Biochemist: The target is a bacterial NIPSNAP domain-containing protein.

Target sequence: MKRVLEIRSYRLKAGSRAAFHALVTEQSMPLHRKWGMDVVSHGPSLHDPDAYFLMRAYDDLAHLSASQAAFYATDAWREGPRDAIVALIEADANTVICLPATAIEGLRTP

Starting nanobody sequence: EVQLVESGGGLVQPGGSLTLSCAASGFTFSFYFMAWYRQAPGKKRELVAGITSEGYAAYMDSVKGRFTISRDNAKNSVYLQMNSLRAEDTAVYYCARLRKTPDPDGYSVLSWGQGTLVTVSS

In silico complex, binder last:
């Protein structure tokens, strides 16, 4: 049984990671839970004080495409944390891989 | 002129079914993601289901397995089949046209319909 894991990497404006992490944890994650997005893990990258990661899981590429379009179109996101979060991002990259569901479960942070 | 016209709302008993339709005009329908939103009395508007231009669907958790969004690009229409209706599904349902913006993870609503009322009560 295989699923799709999205690994998103952010480079943030210098010195802004603590603020970014607070926005993600306190505002973005409750919205993800309410919409039913499967967030596997997120947090600061160990190698760079301005780097941050987000991992989400989906059934396949089509589910990823539809789910992201729908989530980011919600009024709760667009009128909530979006502007504050996007303002702190200098660059982002996205890598999408296929993994067994059991491997994805091993990546979850408690 | 861009128009989204919803129909199919009405009064239905719990456990019943309704099909909502949205007829679109004034734009190239097949290029756009489409969605249904709803707003219950005293509540904030929420996205219920979305469908990509290729026909791939996503749903809020509380409607998965009960609601099906579909589109017919030849008829410029998007539909919401609602089964096993519950009182909490009572709301005004809005058809919406979405577009990806240049910003990271950006989508906007370009157009809203006027809405159709669905009332689920015994």

Structural biologist: All the structures and outcomes here are predicted by a model rather than measured, so real binding may differ.

Biochemist: What do D103S and Y107H do to the starting nanobody?

Structural biologist: The pair scores below the start, which remains our template. In CDR3, Asp103 forms a salt bridge with the target's Arg82, and Tyr107 lies against the target's helical Ala69, Tyr72 and Ala73. Serine removes the charge and histidine offers a smaller, more polar ring. Either could matter, as the variant cannot be placed reliably.

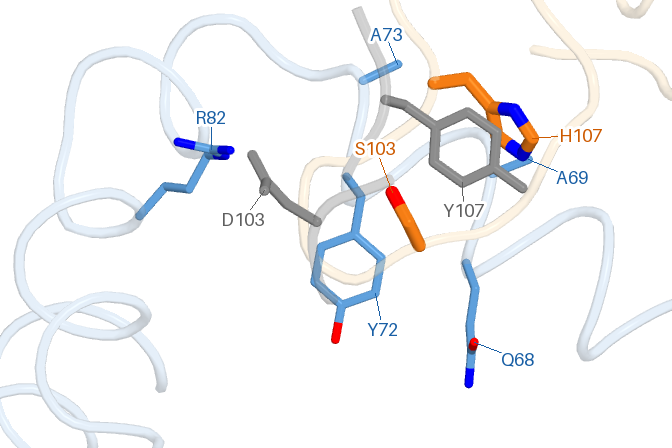
Y107H and D103S, with old side chains gray, new ones orange, and target Gln68, Ala69, Tyr72, Ala73 and Arg82 blue. These views use one predicted model apiece and draw its polar contacts as dashes; the text goes by what most predictions agree on, which may be fewer bonds.

Biochemist: How about Y59S, in CDR2?

Structural biologist: It is a predicted loss. Tyr59 only grazes the target's Trp35, and serine's contacts are uncertain. So light a touch explains little; perhaps the ring also supports the nanobody's own structure.

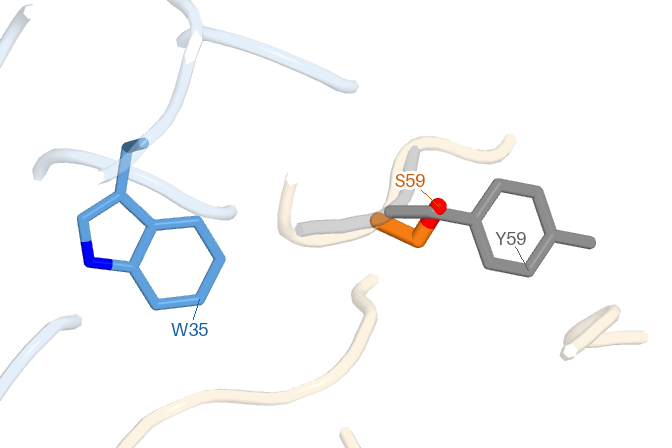
Y59S beside target Trp35.

Biochemist: And T52P with Y107N?

Structural biologist: The calculation disfavors them. Thr52 in CDR2 rests on the target's Ala66, along the helix that Tyr107 covers. No dependable arrangement emerges, but proline could distort CDR2, and asparagine gives up the aromatic surface.

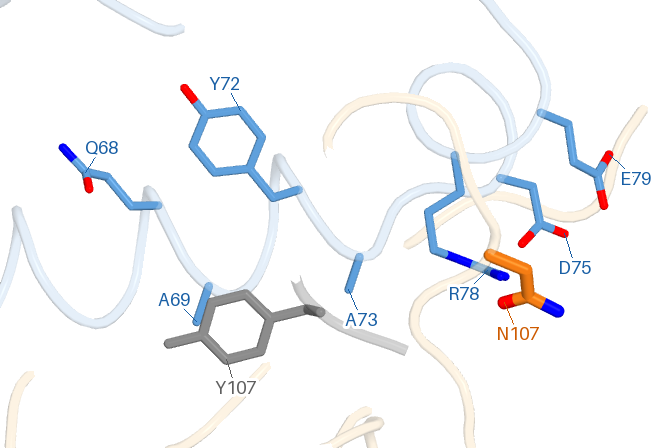
Y107N overlaid on the template's pose, near target Ala69, Tyr72, Ala73 and Arg78.

Biochemist: What happens with Y107N alone?

Structural biologist: It too scores below the template, so this substitution is costly without the proline. Its placement is uncertain, but I infer that a short amide cannot replace a broad ring over the target's Ala69, Tyr72 and Ala73.

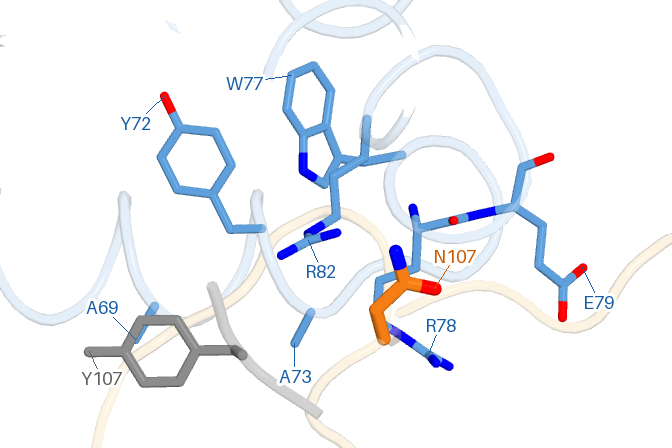
Y107N on the template's pose, with target Ala69, Tyr72, Ala73 and Trp77.

Biochemist: Suppose CDR3 takes D105R and Y107K.

Structural biologist: That makes a poorer predicted binder. Asp105 forms a salt bridge with Arg8 on a target strand, and both touches and hydrogen-bonds to the target's Tyr72. The new contacts are unresolved, but reversing that charge and replacing Tyr107 with lysine could bring repulsion from an arginine-rich surface.

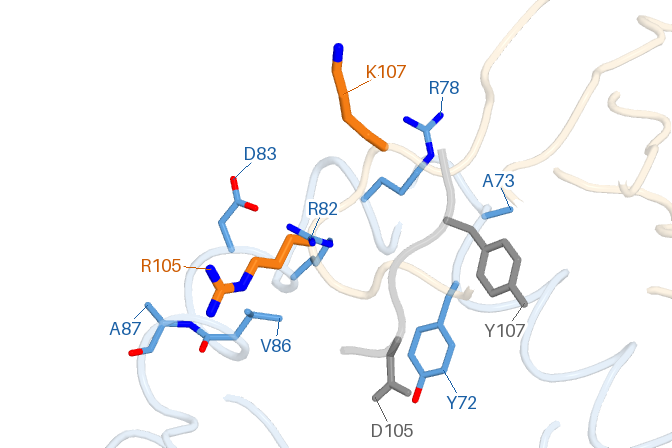
D105R and Y107K on the template's pose, near target Tyr72, Arg78 and Arg82.

Biochemist: What about Y56D and A57T, in CDR2?

Structural biologist: Together they are inferior by the score. Tyr56 leans on the target's Ala62, while Ala57 just reaches its Ala66. Those methyl groups offer polar side chains no partner, though without a trustworthy pose I cannot single out either substitution.

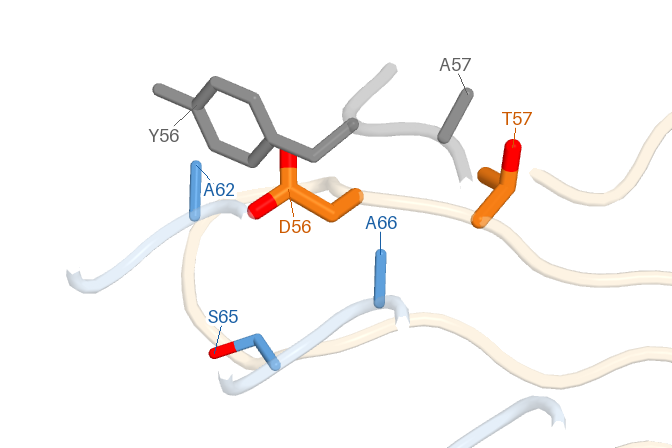
Y56D and A57T beside target Ala62, Ser65 and Ala66.

Biochemist: How does the round with A57M and Y107L go?

Structural biologist: It gives a predicted loss, with no settled binding geometry. Leucine is hydrophobic but lacks the flat face Tyr107 presents to the target helix. Methionine also adds bulk near the target's Ala66, so the cause stays ambiguous.

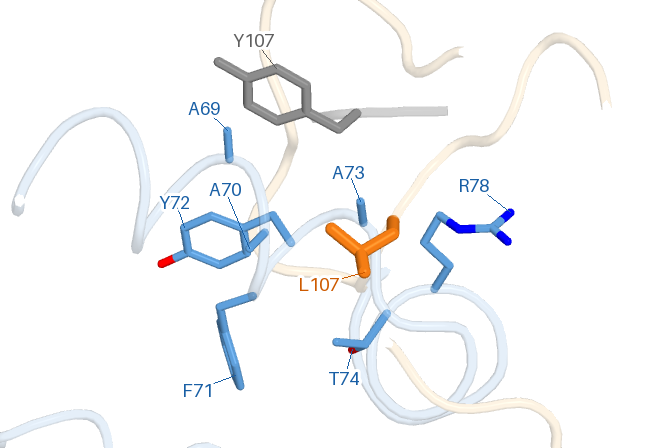
Y107L overlaid on the template's pose, with target Ala69, Tyr72 and Ala73.

Biochemist: And T101Y with D103P?

Structural biologist: This variant scores below the template. Both CDR3 residues meet the target's Arg82, Thr101 faintly and Asp103 through its salt bridge. A bulky ring and a rigid proline might reshape the loop, but the model cannot say where they sit.

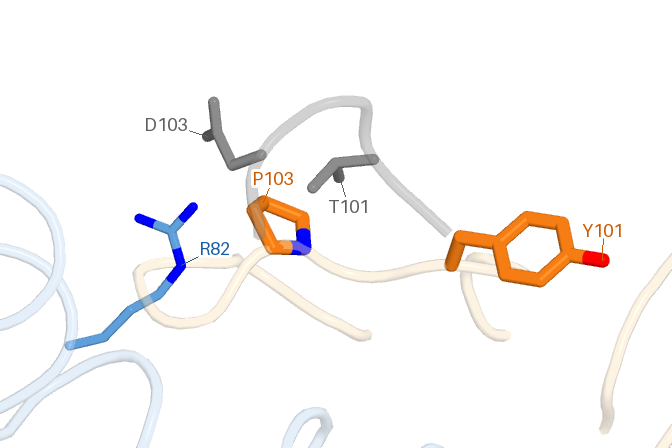
T101Y and D103P on the template's pose, near target Arg82.

Biochemist: What does S108E do?

Structural biologist: It is favored by the calculation and becomes the template. Ser108 in CDR3 brushes the target's Arg78, yet glutamate makes no persistent target contact. Negative charge may suit the nearby arginines, but direct contacts don't explain the gain.

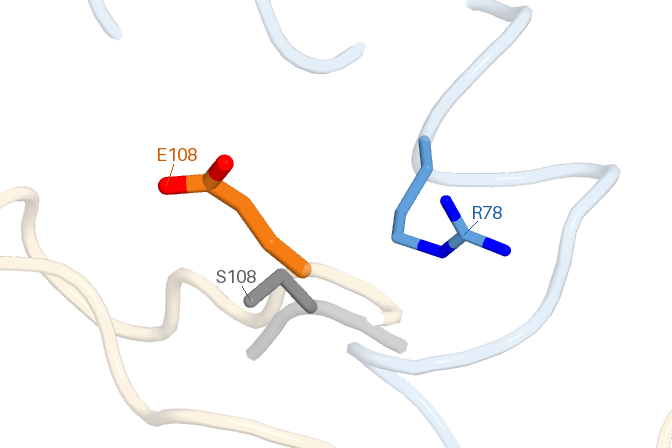
S108E near target Arg78.

Biochemist: With Glu108 in place, what about Y56D and L98F?

Structural biologist: They bring a large predicted loss. Tyr56 meets the target's Ala62, and Leu98 in CDR3 meets its Ala73. The new arrangement is unclear: phenylalanine might crowd the helix, or aspartate might be poorly accommodated beside an alanine.

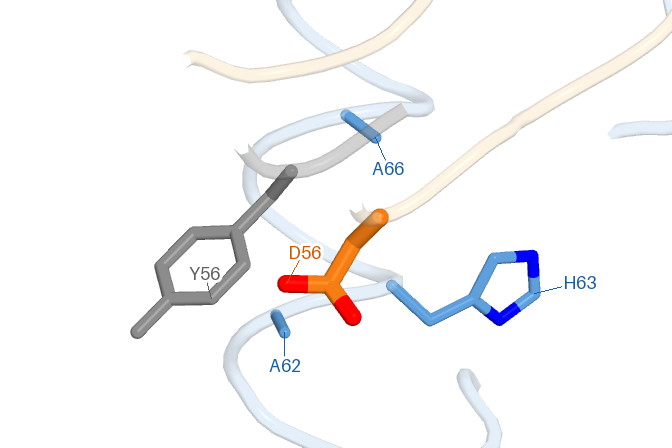
Y56D beside target Ala62, His63 and Ala66.

Biochemist: How do F31T and Y59F fare?

Structural biologist: They score above the template, and both are carried forward. Position 31 in CDR1 has no stable target contact before or after, and Phe59 skims the target's Trp35 just as tyrosine does. The contacts don't reveal which substitution helps, though the hydroxyl at 59 appears dispensable.

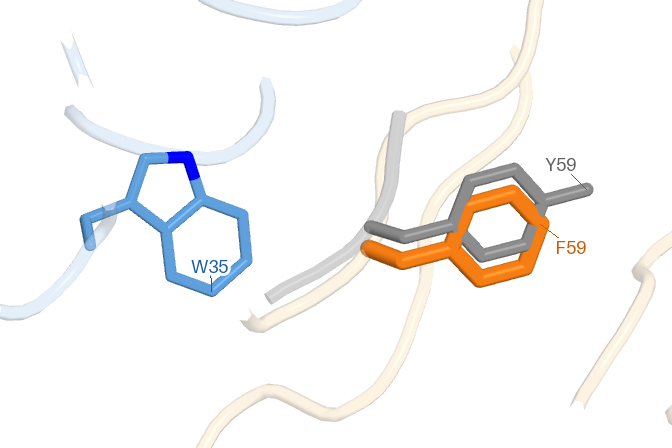
Y59F beside target Trp35.

Biochemist: What about V109A, in CDR3?

Structural biologist: It scores about level, so the template keeps valine. Alanine loses a faint contact with the target's Arg78. Elsewhere, binder Phe33 and Ala58 gain contacts with target Ala66 and Ser67, and binder Asp61 makes a backbone hydrogen bond to target Trp35. Binder Arg45 is no longer close to the like-charged Arg78, while Asp103 leaves target Val86. These shifts bring no net advantage.

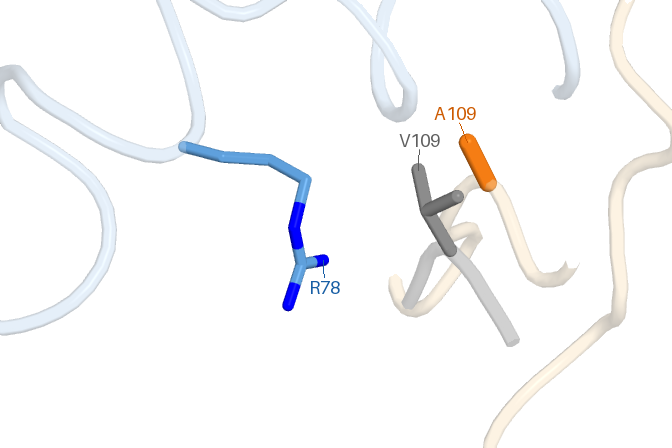
V109A near target Arg78.

Biochemist: And A58G, in CDR2?

Structural biologist: That is a far poorer predicted binder. Ala58 sits against the target's Ala66, and with glycine the model finds no convincing pose. Removing one methyl group may leave a gap in a close fit, and may also loosen the backbone.

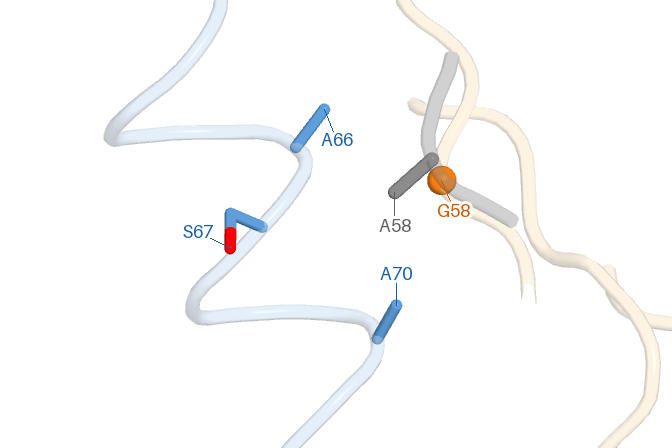
A58G with target Ala66, Ser67 and Ala70.

Biochemist: What comes of T52W with Y56I?

Structural biologist: The calculation strongly disfavors the pair. Thr52 and Tyr56 cover the target's Ala66 and Ala62, a helical turn apart. Tryptophan may be too large for threonine's space, but the new contacts are unknown and isoleucine could contribute.

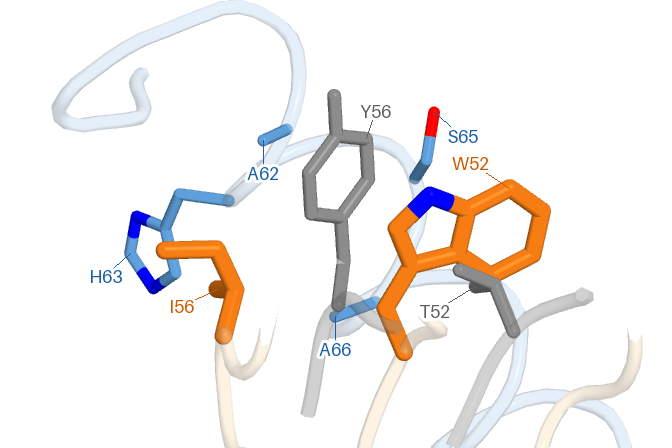
Y56I and T52W near target Ala62, His63, Ser65 and Ala66.

Biochemist: How does L98G compare?

Structural biologist: It is roughly tied by the score, and the template stays. Glycine gives up leucine's contact with target Ala73, and binder Tyr107 loses target Ala69. Meanwhile, binder Pro104 reaches target Ile89, and Asp105 gains a hydrogen bond to target Tyr10 and contact with target Trp77. CDR3 may compensate by settling differently.

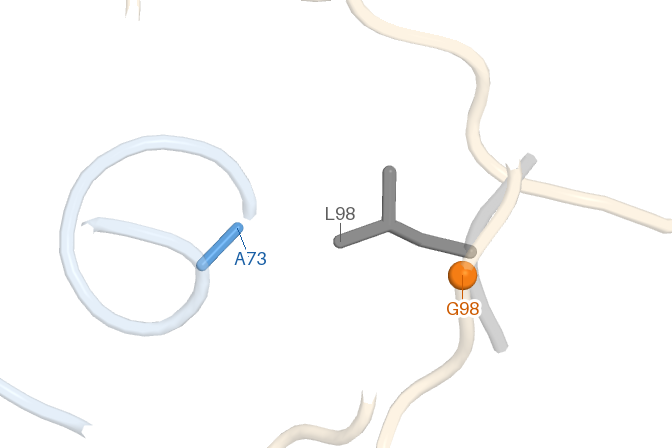
L98G beside target Ala73.

Biochemist: What about A57E and D103L?

Structural biologist: They score far below the template. Ala57 lightly touches the target's Ala66, and in this template Asp103 rests against the target's Val86. Glutamate may put an unpartnered charge by the helix, or leucine may disturb CDR3; the pose is too uncertain to decide.

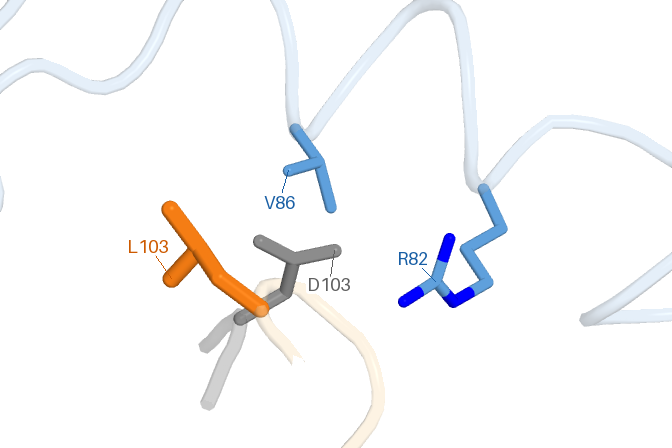
D103L on the template's pose, near target Arg82 and Val86.

Biochemist: And Y56I with P104N?

Structural biologist: The predicted loss is large. Tyr56 contacts the target's Ala62, and Pro104 contacts Asp92 on a target strand. Neither replacement can be located reliably. Losing proline could relax CDR3, while isoleucine's branching close to the backbone may suit CDR2 poorly.

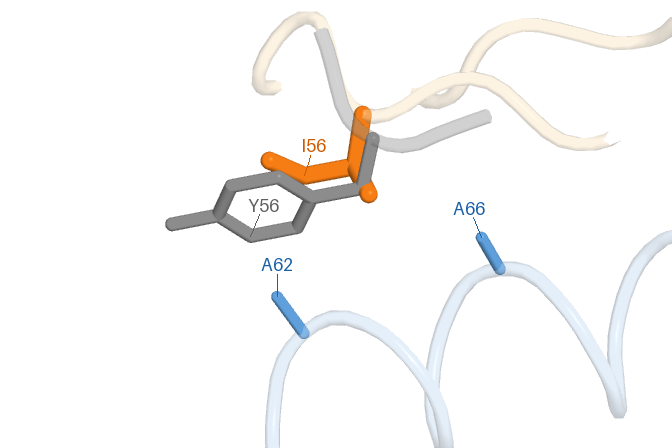
Y56I beside target Ala62 and Ala66.

Biochemist: What do Y56S and L98I give?

Structural biologist: A better predicted binder, which becomes the template. Ser56 keeps the contact with target Ala62, and Ile98 the one with target Ala73. Binder Ala58 gains target Ser67, while framework Asp61 meets target Gly36 and forms a backbone-to-backbone hydrogen bond with target Trp35. Binder Asp103 and Pro104 ease away from target Val86 and Asp92. The CDR2 side may seat more closely, but neither substitution can take sole credit.

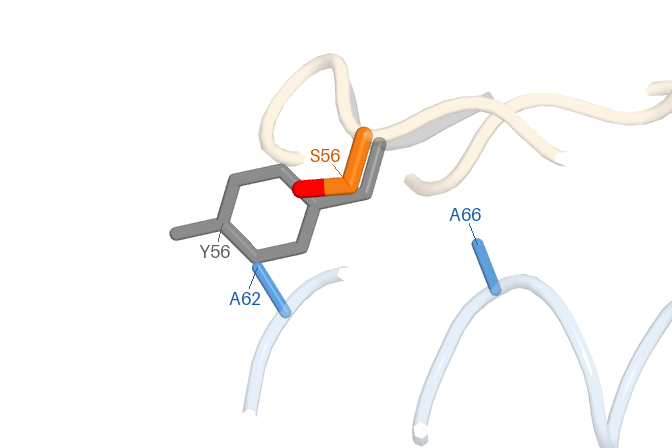
Y56S beside target Ala62 and Ala66.

Biochemist: How about F59V and P104G?

Structural biologist: That variant is far inferior by the score and is not kept. Phe59 only grazes target Trp35, as Pro104 does target Val86 and Asp92, and the replacements have no reliable placement. Such slight contacts hardly explain the drop, so the ring or the proline may instead help hold the binder's shape.

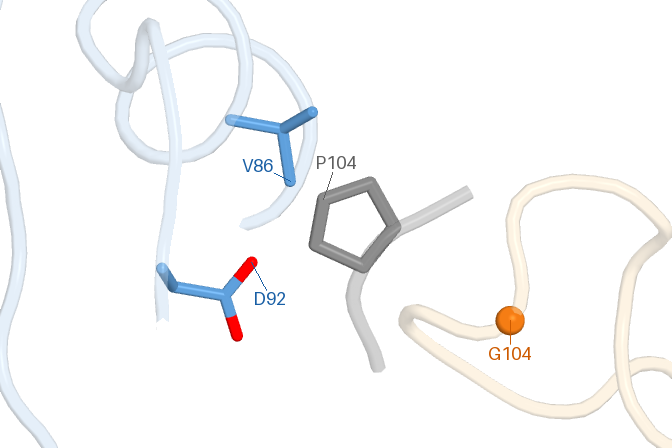
P104G overlaid on the template's pose, near target Val86 and Asp92.

Biochemist: Which design stands highest overall?

Structural biologist: The one carrying F31T, Y56S, Y59F, L98I and S108E. It scores far above the start, and its interface is predicted with confidence.

Its sequence: EVQLVESGGGLVQPGGSLTLSCAASGFTFSTYFMAWYRQAPGKKRELVAGITSEGSAAFMDSVKGRFTISRDNAKNSVYLQMNSLRAEDTAVYYCARIRKTPDPDGYEVLSWGQGTLVTVSS

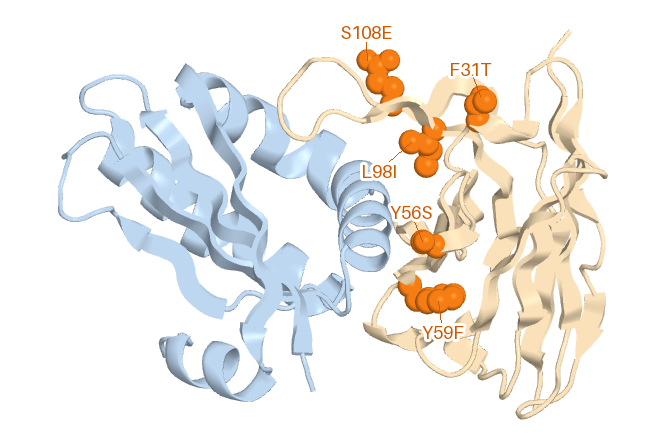
The whole final complex, with the target pale blue, the binder pale orange and side chains that differ from the start as orange spheres.

Biochemist: So what does this target want from a binder?

Structural biologist: The predictions favor close coverage of its alanine-rich helix. Compact binder residues Ser56, Thr52 and Ala58 fit around target Ala62 and Ala66, while the larger Phe33, Leu47, Ile98 and Tyr107 cover target Ala69 through Ala73. Single substitutions best support keeping alanine at 58, tyrosine at 107 and a ring at 59, whereas position 98 tolerates losing its side chain.

Around that patch, the model pairs binder Asp105 with target Arg8 and Tyr72, and binder Arg45 with target Asp75. Framework Tyr37 hydrogen-bonds to the backbone of target Ala73, and framework Met60 and Asp61 engage target Trp35, though no round isolates these contacts. Glutamate at 108 is favored even without a fixed partner.

The predictions argue against glycine at 58, serine at 59 and asparagine at 107. Less certainly, since the evidence comes from paired substitutions, they also disfavor tryptophan or proline at 52, larger residues at 57, replacing Asp103 or Pro104, and positive charge at 105 and 107.